MoaD/ThiS family protein from Arcanobacterium is the target here, possibly shown as a single domain. Proteins of this family are small sulfur carriers with a ubiquitin-like fold. The binder is an antibody Fv, with a heavy chain (HC) and a light chain (LC).

Target sequence: MNIKIRYFASAAAAAGITEDTYALAENSTIATLIDAITTKHASLPNGSDLVRILGFSSFLLDGRHASSETIIPAGSVSIDVLPPFAGG

Starting binder sequence: VH: EVQLLESGGGLVQPGGSLRLSCAASGFTFSDSIMSWVRQAPGKGLEWVSAIESILDDTYYADSVKGRFTISRDNSKNTLYLQMNSLRAEDTAVYYCAKENLLFSEDDFWGQGTLVTVSS VL: DIQMTQSPSSLSASVGDRVTITCRASQSILVALNWYQQKPGKAPKLLIYAADNLPSGVPSRFSGSGSGTDFTLTISSLQPEDFATYYCQQIFEVPLTFGQGTKVEIK

Residues are numbered sequentially along each chain as shown, not by an antibody scheme. Every structure and every binding effect described here is computed, not measured.

The target's site is mostly greasy. Phe8, Leu60 and Leu82 lie on strands, Ile53 and Phe56 on a helix, and Pro83 to Gly88 form the C-terminal tail. Arg52, Ser58, Arg64 and His65 add polar spots. HC lies over the helix and part of the tail, while LC covers the strands and the tail's last residues.

Each design below changes the reference, which is the best design so far. A design predicted to bind better becomes the new reference, and its edits carry forward; otherwise the reference stays as it was.

## Design 1: LC N53Q

This edit is in CDR-L2, where Asn53 has no steady contact with the target. Gln is a slightly longer side chain of the same polar kind.

Binding call: predicted unchanged relative to the reference, which stays. Gln53 finds no steady contact either, so there is little at this spot for the edit to alter.

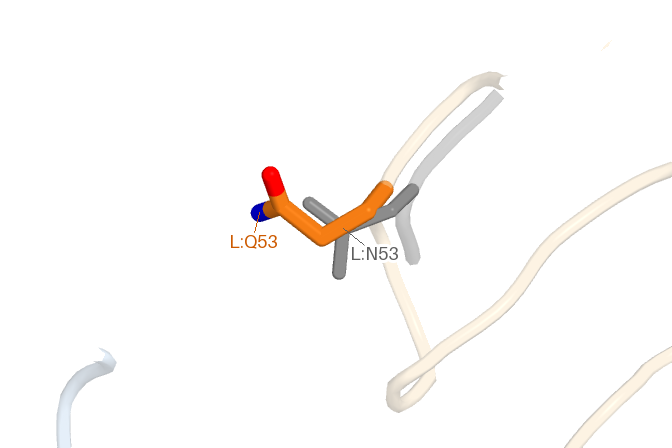
LC N53Q with the old side chain in gray and the new one in orange; target residues are colored blue in these close-ups, but none is near enough to draw here. Dashes in these pictures mark polar contacts in a single prediction; the discussion ignores those that don't recur across predictions.

## Design 2: HC S53N

Ser53 sits in CDR-H2 and only grazes the target's Phe56. Asn is larger and still polar.

Following S53N, the complex with the target is predicted to be more stable, and this design becomes the reference. Asn53 now rests against Phe56, and its backbone hydrogen-bonds to Arg52. The likely reason is the extra reach of the larger side chain.

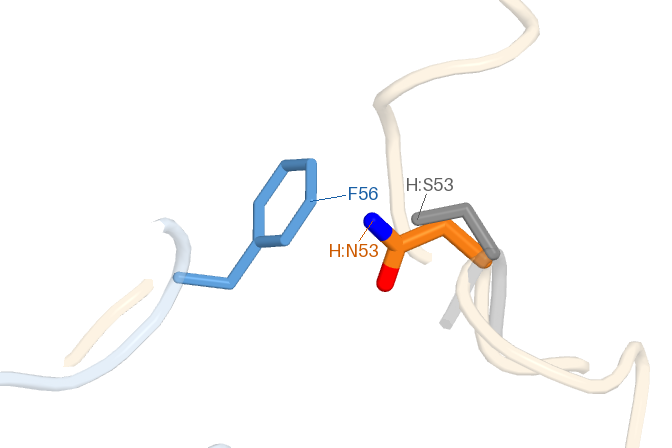
HC S53N beside target Phe56.

## Design 3: LC E93H

Glu93, in CDR-L3, lies against Gly87 in the target's tail. The edit swaps an acid for an aromatic ring that can also hydrogen-bond.

For the E93H variant, the predicted affinity holds steady, within the noise, and the reference stays. His93 hydrogen-bonds to the backbone of Gly87 and Gly88 and packs against both, but HC Asn53 loses its packing on Phe56. The gain and the loss may roughly cancel.

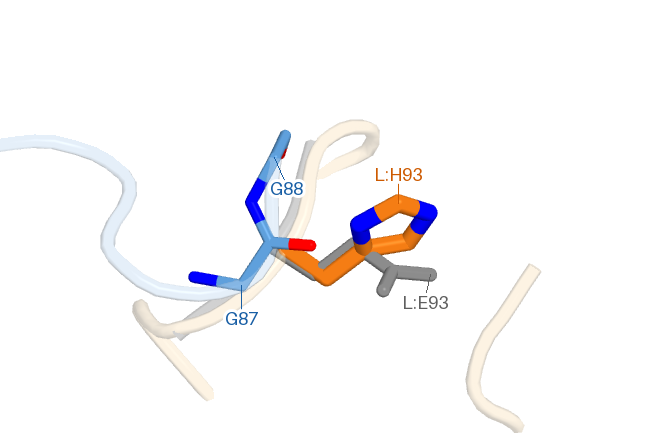
LC E93H at target Gly87 and Gly88.

## Design 4: HC I54F/L101A

Ile54, in CDR-H2, packs on Arg52, Ile53 and Phe56, and its backbone hydrogen-bonds to Arg52. Leu101, in CDR-H3, packs on Pro84. One edit enlarges a side chain and the other trims one.

Taking on I54F/L101A is predicted to bring a loss of binding, so the reference stays. Phe54 keeps only Arg52, and Ala101 makes just slight contact with Ser58 and Pro84. The bulkier ring probably fits the helix less well, though the two edits cannot be separated here.

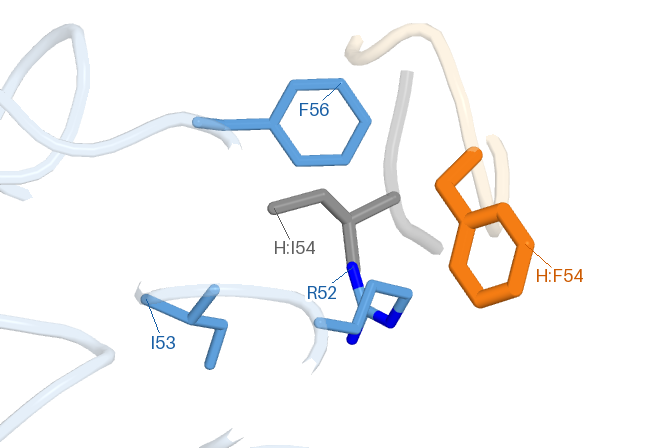
HC I54F near target Arg52, Ile53 and Phe56.

## Design 5: HC Y59D

Tyr59, in CDR-H2, packs its ring on Phe85 in the target's tail. Asp is small and negatively charged.

Binding call: predicted weakened relative to the reference, which stays. Asp59 reaches nothing steadily, and backbone hydrogen bonds from HC Ile54 and from LC Phe92 and Val94 disappear as well. A small charged group is likely a poor partner for an aromatic ring.

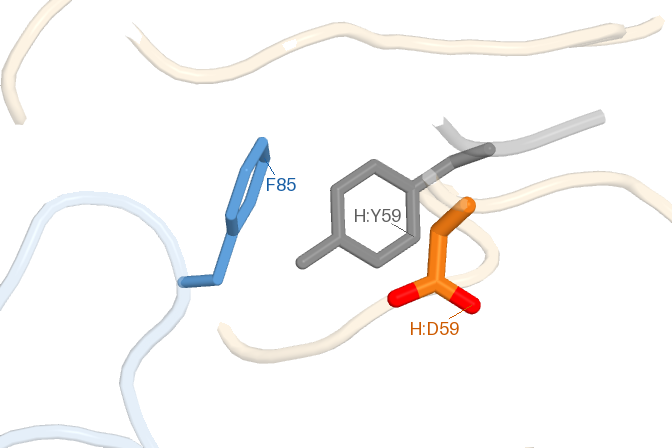
HC Y59D facing target Phe85.

## Design 6: HC D31N/L101M

Asp31, in CDR-H1, packs on Phe56, and Leu101 packs on Pro84. The edits remove a charge and exchange one greasy side chain for another.

Following D31N/L101M, the complex is predicted to be about equally stable, and the reference stays. Asn31 still packs on Phe56 and Met101 turns to the same residue, while Asn53 lets go of it. Phe56 seems able to accept several neighbors.

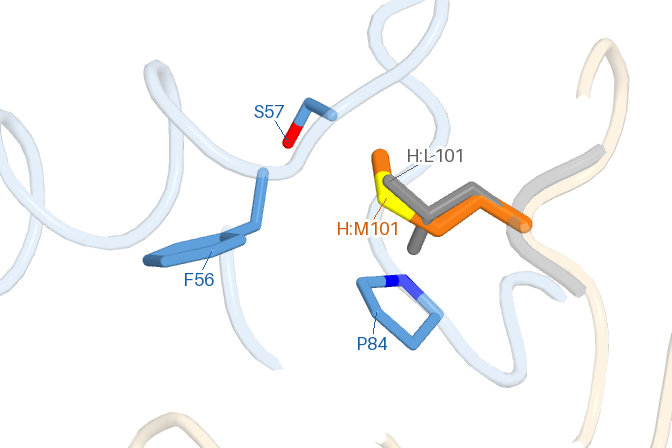
HC L101M near target Phe56, Ser57 and Pro84.

## Design 7: HC D31N/LC F92N

Asp31 again packs on Phe56. Phe92, in CDR-L3, packs on Ala86 and Gly87 and pairs with both, backbone to backbone. Asn replaces its ring with a small polar group.

For the D31N/F92N variant, the predicted affinity declines sharply, and the reference stays. The model cannot place the binder reliably, so its new contacts say little. D31N was tolerated beside L101M, which points towards the lost ring at LC 92, without proving it.

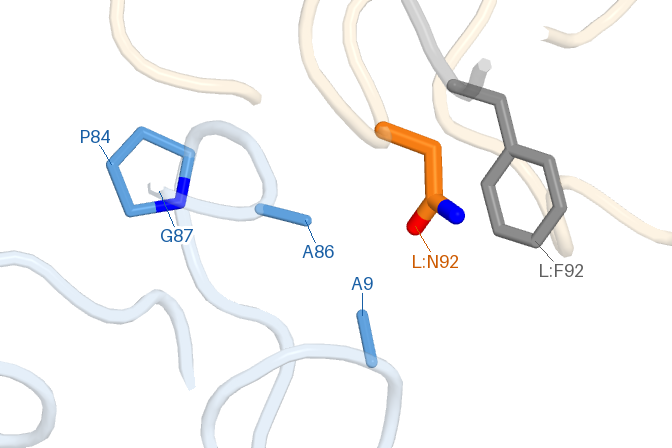
LC F92N near target Ala9, Pro84, Ala86 and Gly87.

## Design 8: HC L102E/LC L30I/F92L

Leu102, in CDR-H3, packs on Ser58. Leu30, in CDR-L1, packs on Leu82, and Phe92 holds Ala86 and Gly87. The edits bring in an acid, a differently branched side chain and a greasy residue without a ring.

Were the binder to take on all three, the predicted result would be a large loss of binding; the reference stays. No dependable placement emerges, so no single edit can be blamed. A charge near greasy Leu82 and the missing ring are both plausible causes.

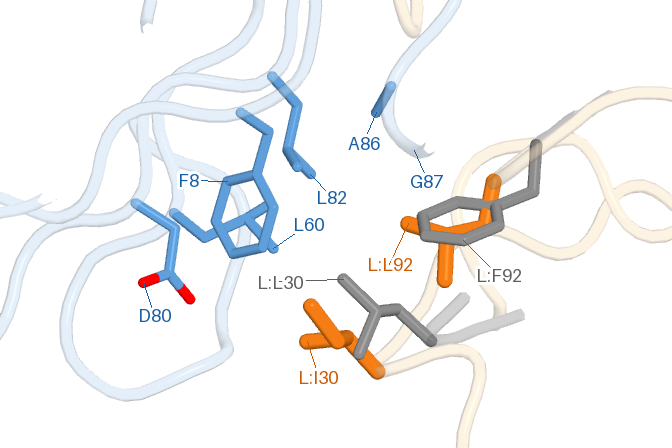
LC L30I and F92L near target Phe8, Leu60, Asp80, Leu82, Ala86 and Gly87.

## Design 9: HC D31G/I33F/LC E93N

Asp31 packs on Phe56, Ile33 (also CDR-H1) on Pro84, and Glu93 on Gly87. Gly removes a side chain, Phe adds a ring, and Asn is shorter and uncharged.

Binding call: predicted weakened relative to the reference, which stays. Phe33 spreads over Phe56, Pro84 and Phe85, but Gly31 touches nothing steadily and Asn93 only skims the tail. Phe92 also loses its hold on Ala86. The added ring apparently doesn't make up for these losses.

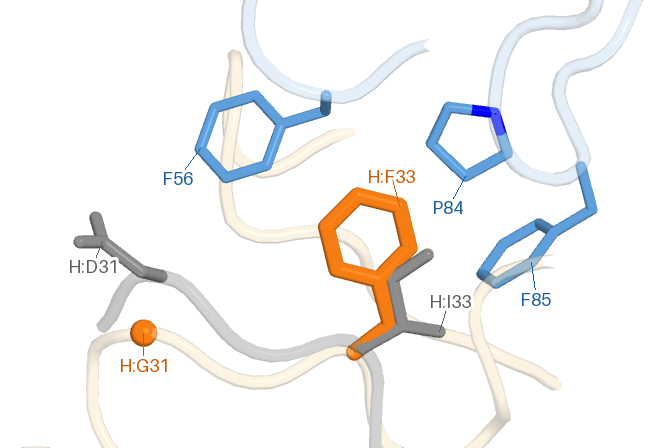
HC D31G and I33F near target Phe56, Pro84 and Phe85.

## Design 10: HC D31S/LC F92K

The same two positions as in design 7 change again, with Asp31 on Phe56 and Phe92 on Ala86 and Gly87. Ser is small, and Lys is long and positively charged.

Following D31S/F92K, the complex is predicted to be far less stable, and the reference stays. The modelled pose is again too uncertain to read contacts from. A charged chain in place of a ring probably suits this greasy patch badly, though D31S may contribute.

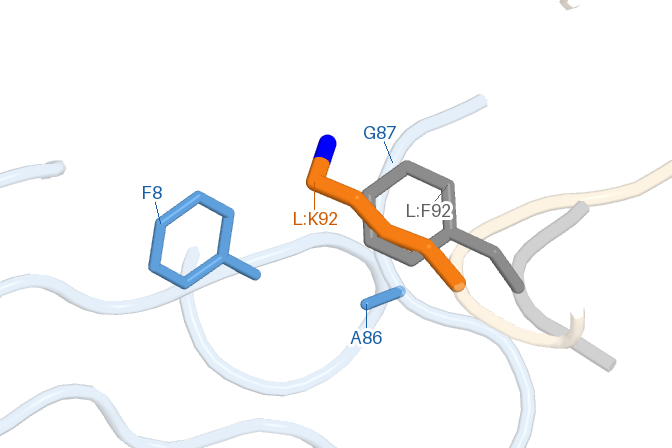
LC F92K near target Phe8, Ala86 and Gly87.

## Design 11: HC F103Y/LC F92M/L96G

Phe103, in CDR-H3, packs on Ser58, Leu60 and His65. Phe92 holds Ala86 and Gly87, and Leu96, in CDR-L3, packs on Phe85. The edits add a hydroxyl, remove a ring and delete a side chain.

For this triple variant, the predicted affinity declines by a wide margin, and the reference stays. The pose is unreliable once more. Gly96 has no side chain to offer Phe85, and Met92 has no ring, but the design cannot show which matters most.

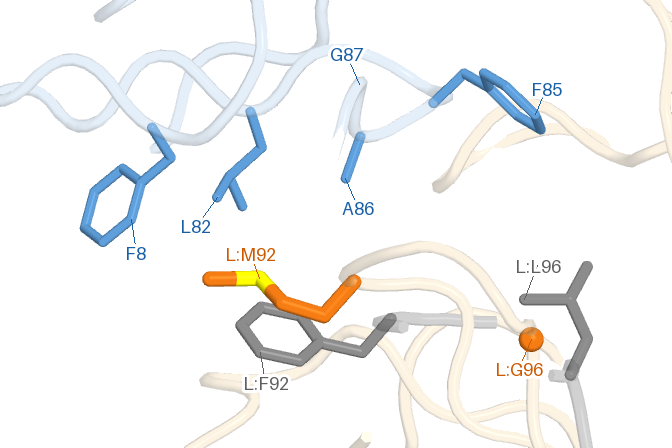
LC F92M and L96G near target Phe8, Leu82, Phe85, Ala86 and Gly87.

## Design 12: LC F92W/E93K

Phe92 packs on Ala86 and Gly87 and pairs with their backbone, while Glu93 packs on Gly87. Trp is a larger aromatic, and Lys reverses the charge.

Were the binder to take on F92W/E93K, the predicted result would be an improvement in binding, and this design becomes the reference. Trp92 keeps the old contacts and adds Phe8 and Leu82; Lys93 covers Gly87 and Gly88. The wider ring likely buries more greasy surface, but the share owed to Lys93 is unknown.

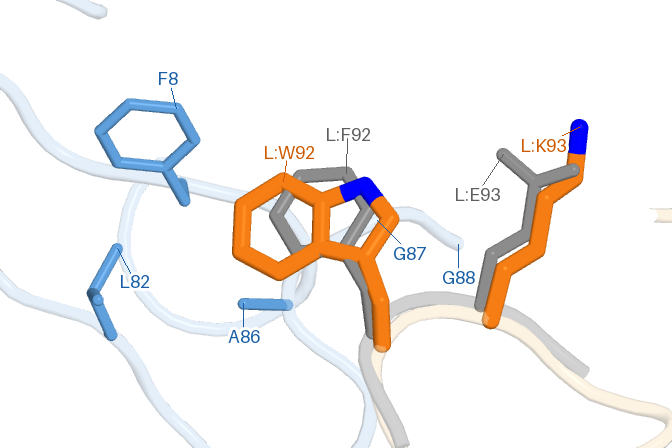
LC F92W and E93K near target Phe8, Leu82, Ala86, Gly87 and Gly88.

## Design 13: HC E99M

Glu99, in CDR-H3, has no steady contact with the target. Met is greasy and flexible.

Binding call: predicted roughly unchanged relative to the reference, which stays. Met99 packs on Phe85, but HC Ile33 gives up its own contact there. One greasy neighbor seems to have replaced another.

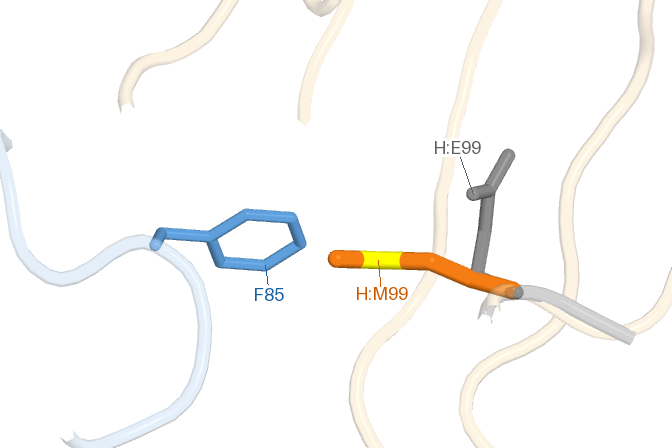
HC E99M at target Phe85.

## Design 14: HC N100D/L101Q/L102I

Three neighbors in CDR-H3 change together. Asn100 has no steady contact, Leu101 packs on Pro84, and Leu102 packs on Ser58.

Following these edits, the complex is predicted to be more stable, and this design becomes the reference. Asp100 just brushes Phe56, Gln101 hydrogen-bonds to Ser58, and Ile102 packs on Ser58 and Leu82. The backbone of Phe103 also bonds to Ser58. A polar Gln suits a polar Ser, though the gain belongs to the three edits jointly.

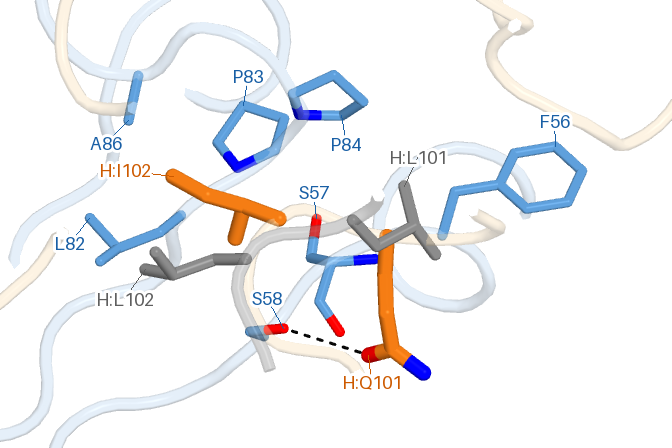
HC L101Q and L102I near target Phe56, Ser57, Ser58, Leu82, Pro83, Pro84 and Ala86.

## Design 15: LC L30I

Leu30 now packs on Leu60. Ile is equally greasy and the same size, but branches differently.

For the L30I variant, the predicted affinity declines, and the reference stays. Ile30 hardly meets Leu60, and LC also loses the Asp52 salt bridge and the Gly66 backbone hydrogen bond, both to Arg64. The changed shape probably fits less well.

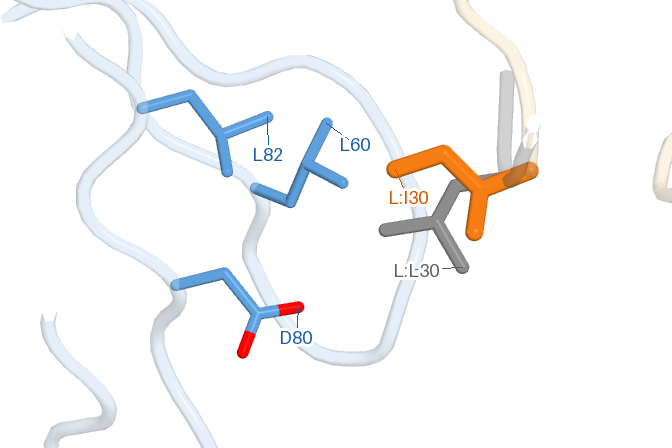
LC L30I near target Leu60, Asp80 and Leu82.

## Design 16: HC Q101N

Gln101 hydrogen-bonds to Ser58. Asn carries the same polar group on a shorter side chain.

Were the binder to take on Q101N, the predicted result would be a loss of binding, so the reference stays. Asn101 still bonds to Ser58, but Ile102 loses its packing there and Phe103 its backbone bond. The shorter reach may pull the loop out of place.

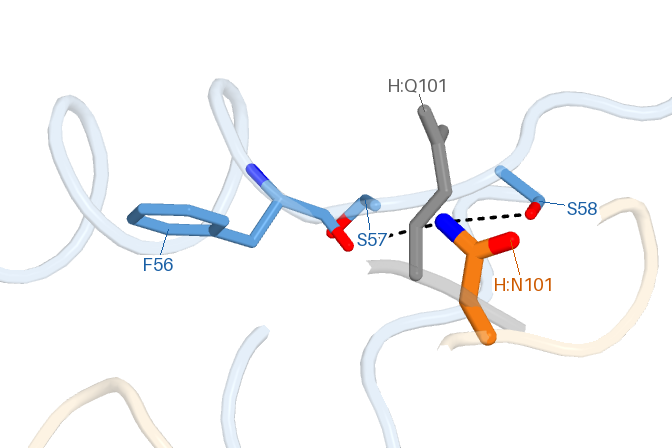
HC Q101N near target Phe56, Ser57 and Ser58.

## Design 17: LC N53F

Asn53, the position from design 1, now skims His65. Phe is much larger and greasy.

Binding call: predicted greatly weakened relative to the reference, which stays. Phe53 does pack on His65, yet across the interface Gln101 loses its hydrogen bond to Ser58 and Asn53 of HC leaves Phe56. The contacts don't fully explain so large a drop; crowding by the ring is one possibility.

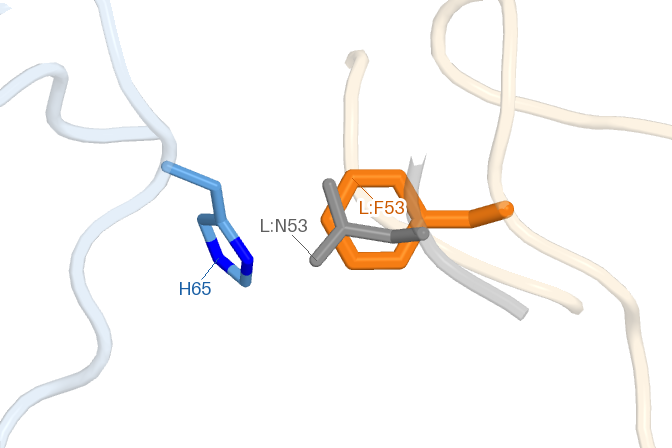
LC N53F beside target His65.

## Design 18: HC I54P/Y59F

Ile54 packs on Ile53, Phe56 and Pro84, with its backbone bonded to Arg52. Tyr59 packs on Phe85. Pro is rigid, and Phe is Tyr without the hydroxyl.

Following I54P/Y59F, the complex is predicted to be far less stable, and the reference stays. Pro54 touches only Arg52, while Phe59 still packs on Phe85. Losing the greasy contacts of Ile54 is the likelier cause, but the edits were not tested apart.

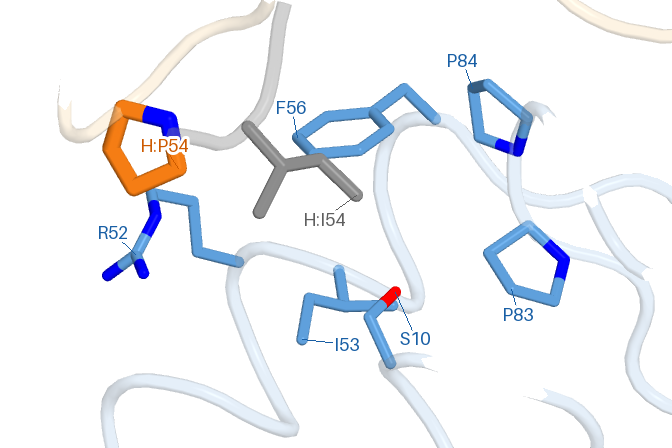
HC I54P near target Ser10, Arg52, Ile53, Phe56, Pro83 and Pro84.

## The overall best

The best design overall is the one from design 14, which combines HC S53N/N100D/L101Q/L102I with LC F92W/E93K. It is predicted to bind far better than the start.

Final binder sequence: VH: EVQLLESGGGLVQPGGSLRLSCAASGFTFSDSIMSWVRQAPGKGLEWVSAIENILDDTYYADSVKGRFTISRDNSKNTLYLQMNSLRAEDTAVYYCAKEDQIFSEDDFWGQGTLVTVSS VL: DIQMTQSPSSLSASVGDRVTITCRASQSILVALNWYQQKPGKAPKLLIYAADNLPSGVPSRFSGSGSGTDFTLTISSLQPEDFATYYCQQIWKVPLTFGQGTKVEIK

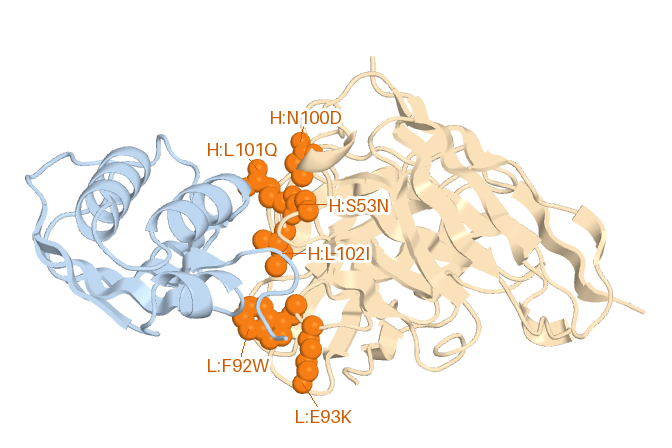
The whole final complex, with the target pale blue, the binder pale orange and the side chains that differ from the start as orange spheres.

## What this target wants from a binder

The predictions favor a large aromatic at LC 92, set against Phe8, Leu82, Ala86 and Gly87. Trp appears in a winning pair, while Asn, Leu, Lys and Met all appear in designs that fall far behind, always alongside other edits. Next to it, LC 93 accepts His, and Lys does well in company with Trp92.

On the helix side, they favor Ile at HC 54 and Asn at HC 53. Phe and Pro at HC 54 both came in losing pairs. Tyr at HC 59 serves Phe85, and an acid there costs binding.

Around Ser58, Gln at HC 101 is favored over the shorter Asn, with greasy Ile at HC 102 beside it. At LC 30, Leu is favored over Ile.

The things to avoid are charge or small polar groups against the greasy patches, and bulk at LC 53, where Gln is harmless but Phe is costly. A new contact is not enough by itself, since several designs gain one and lose others elsewhere.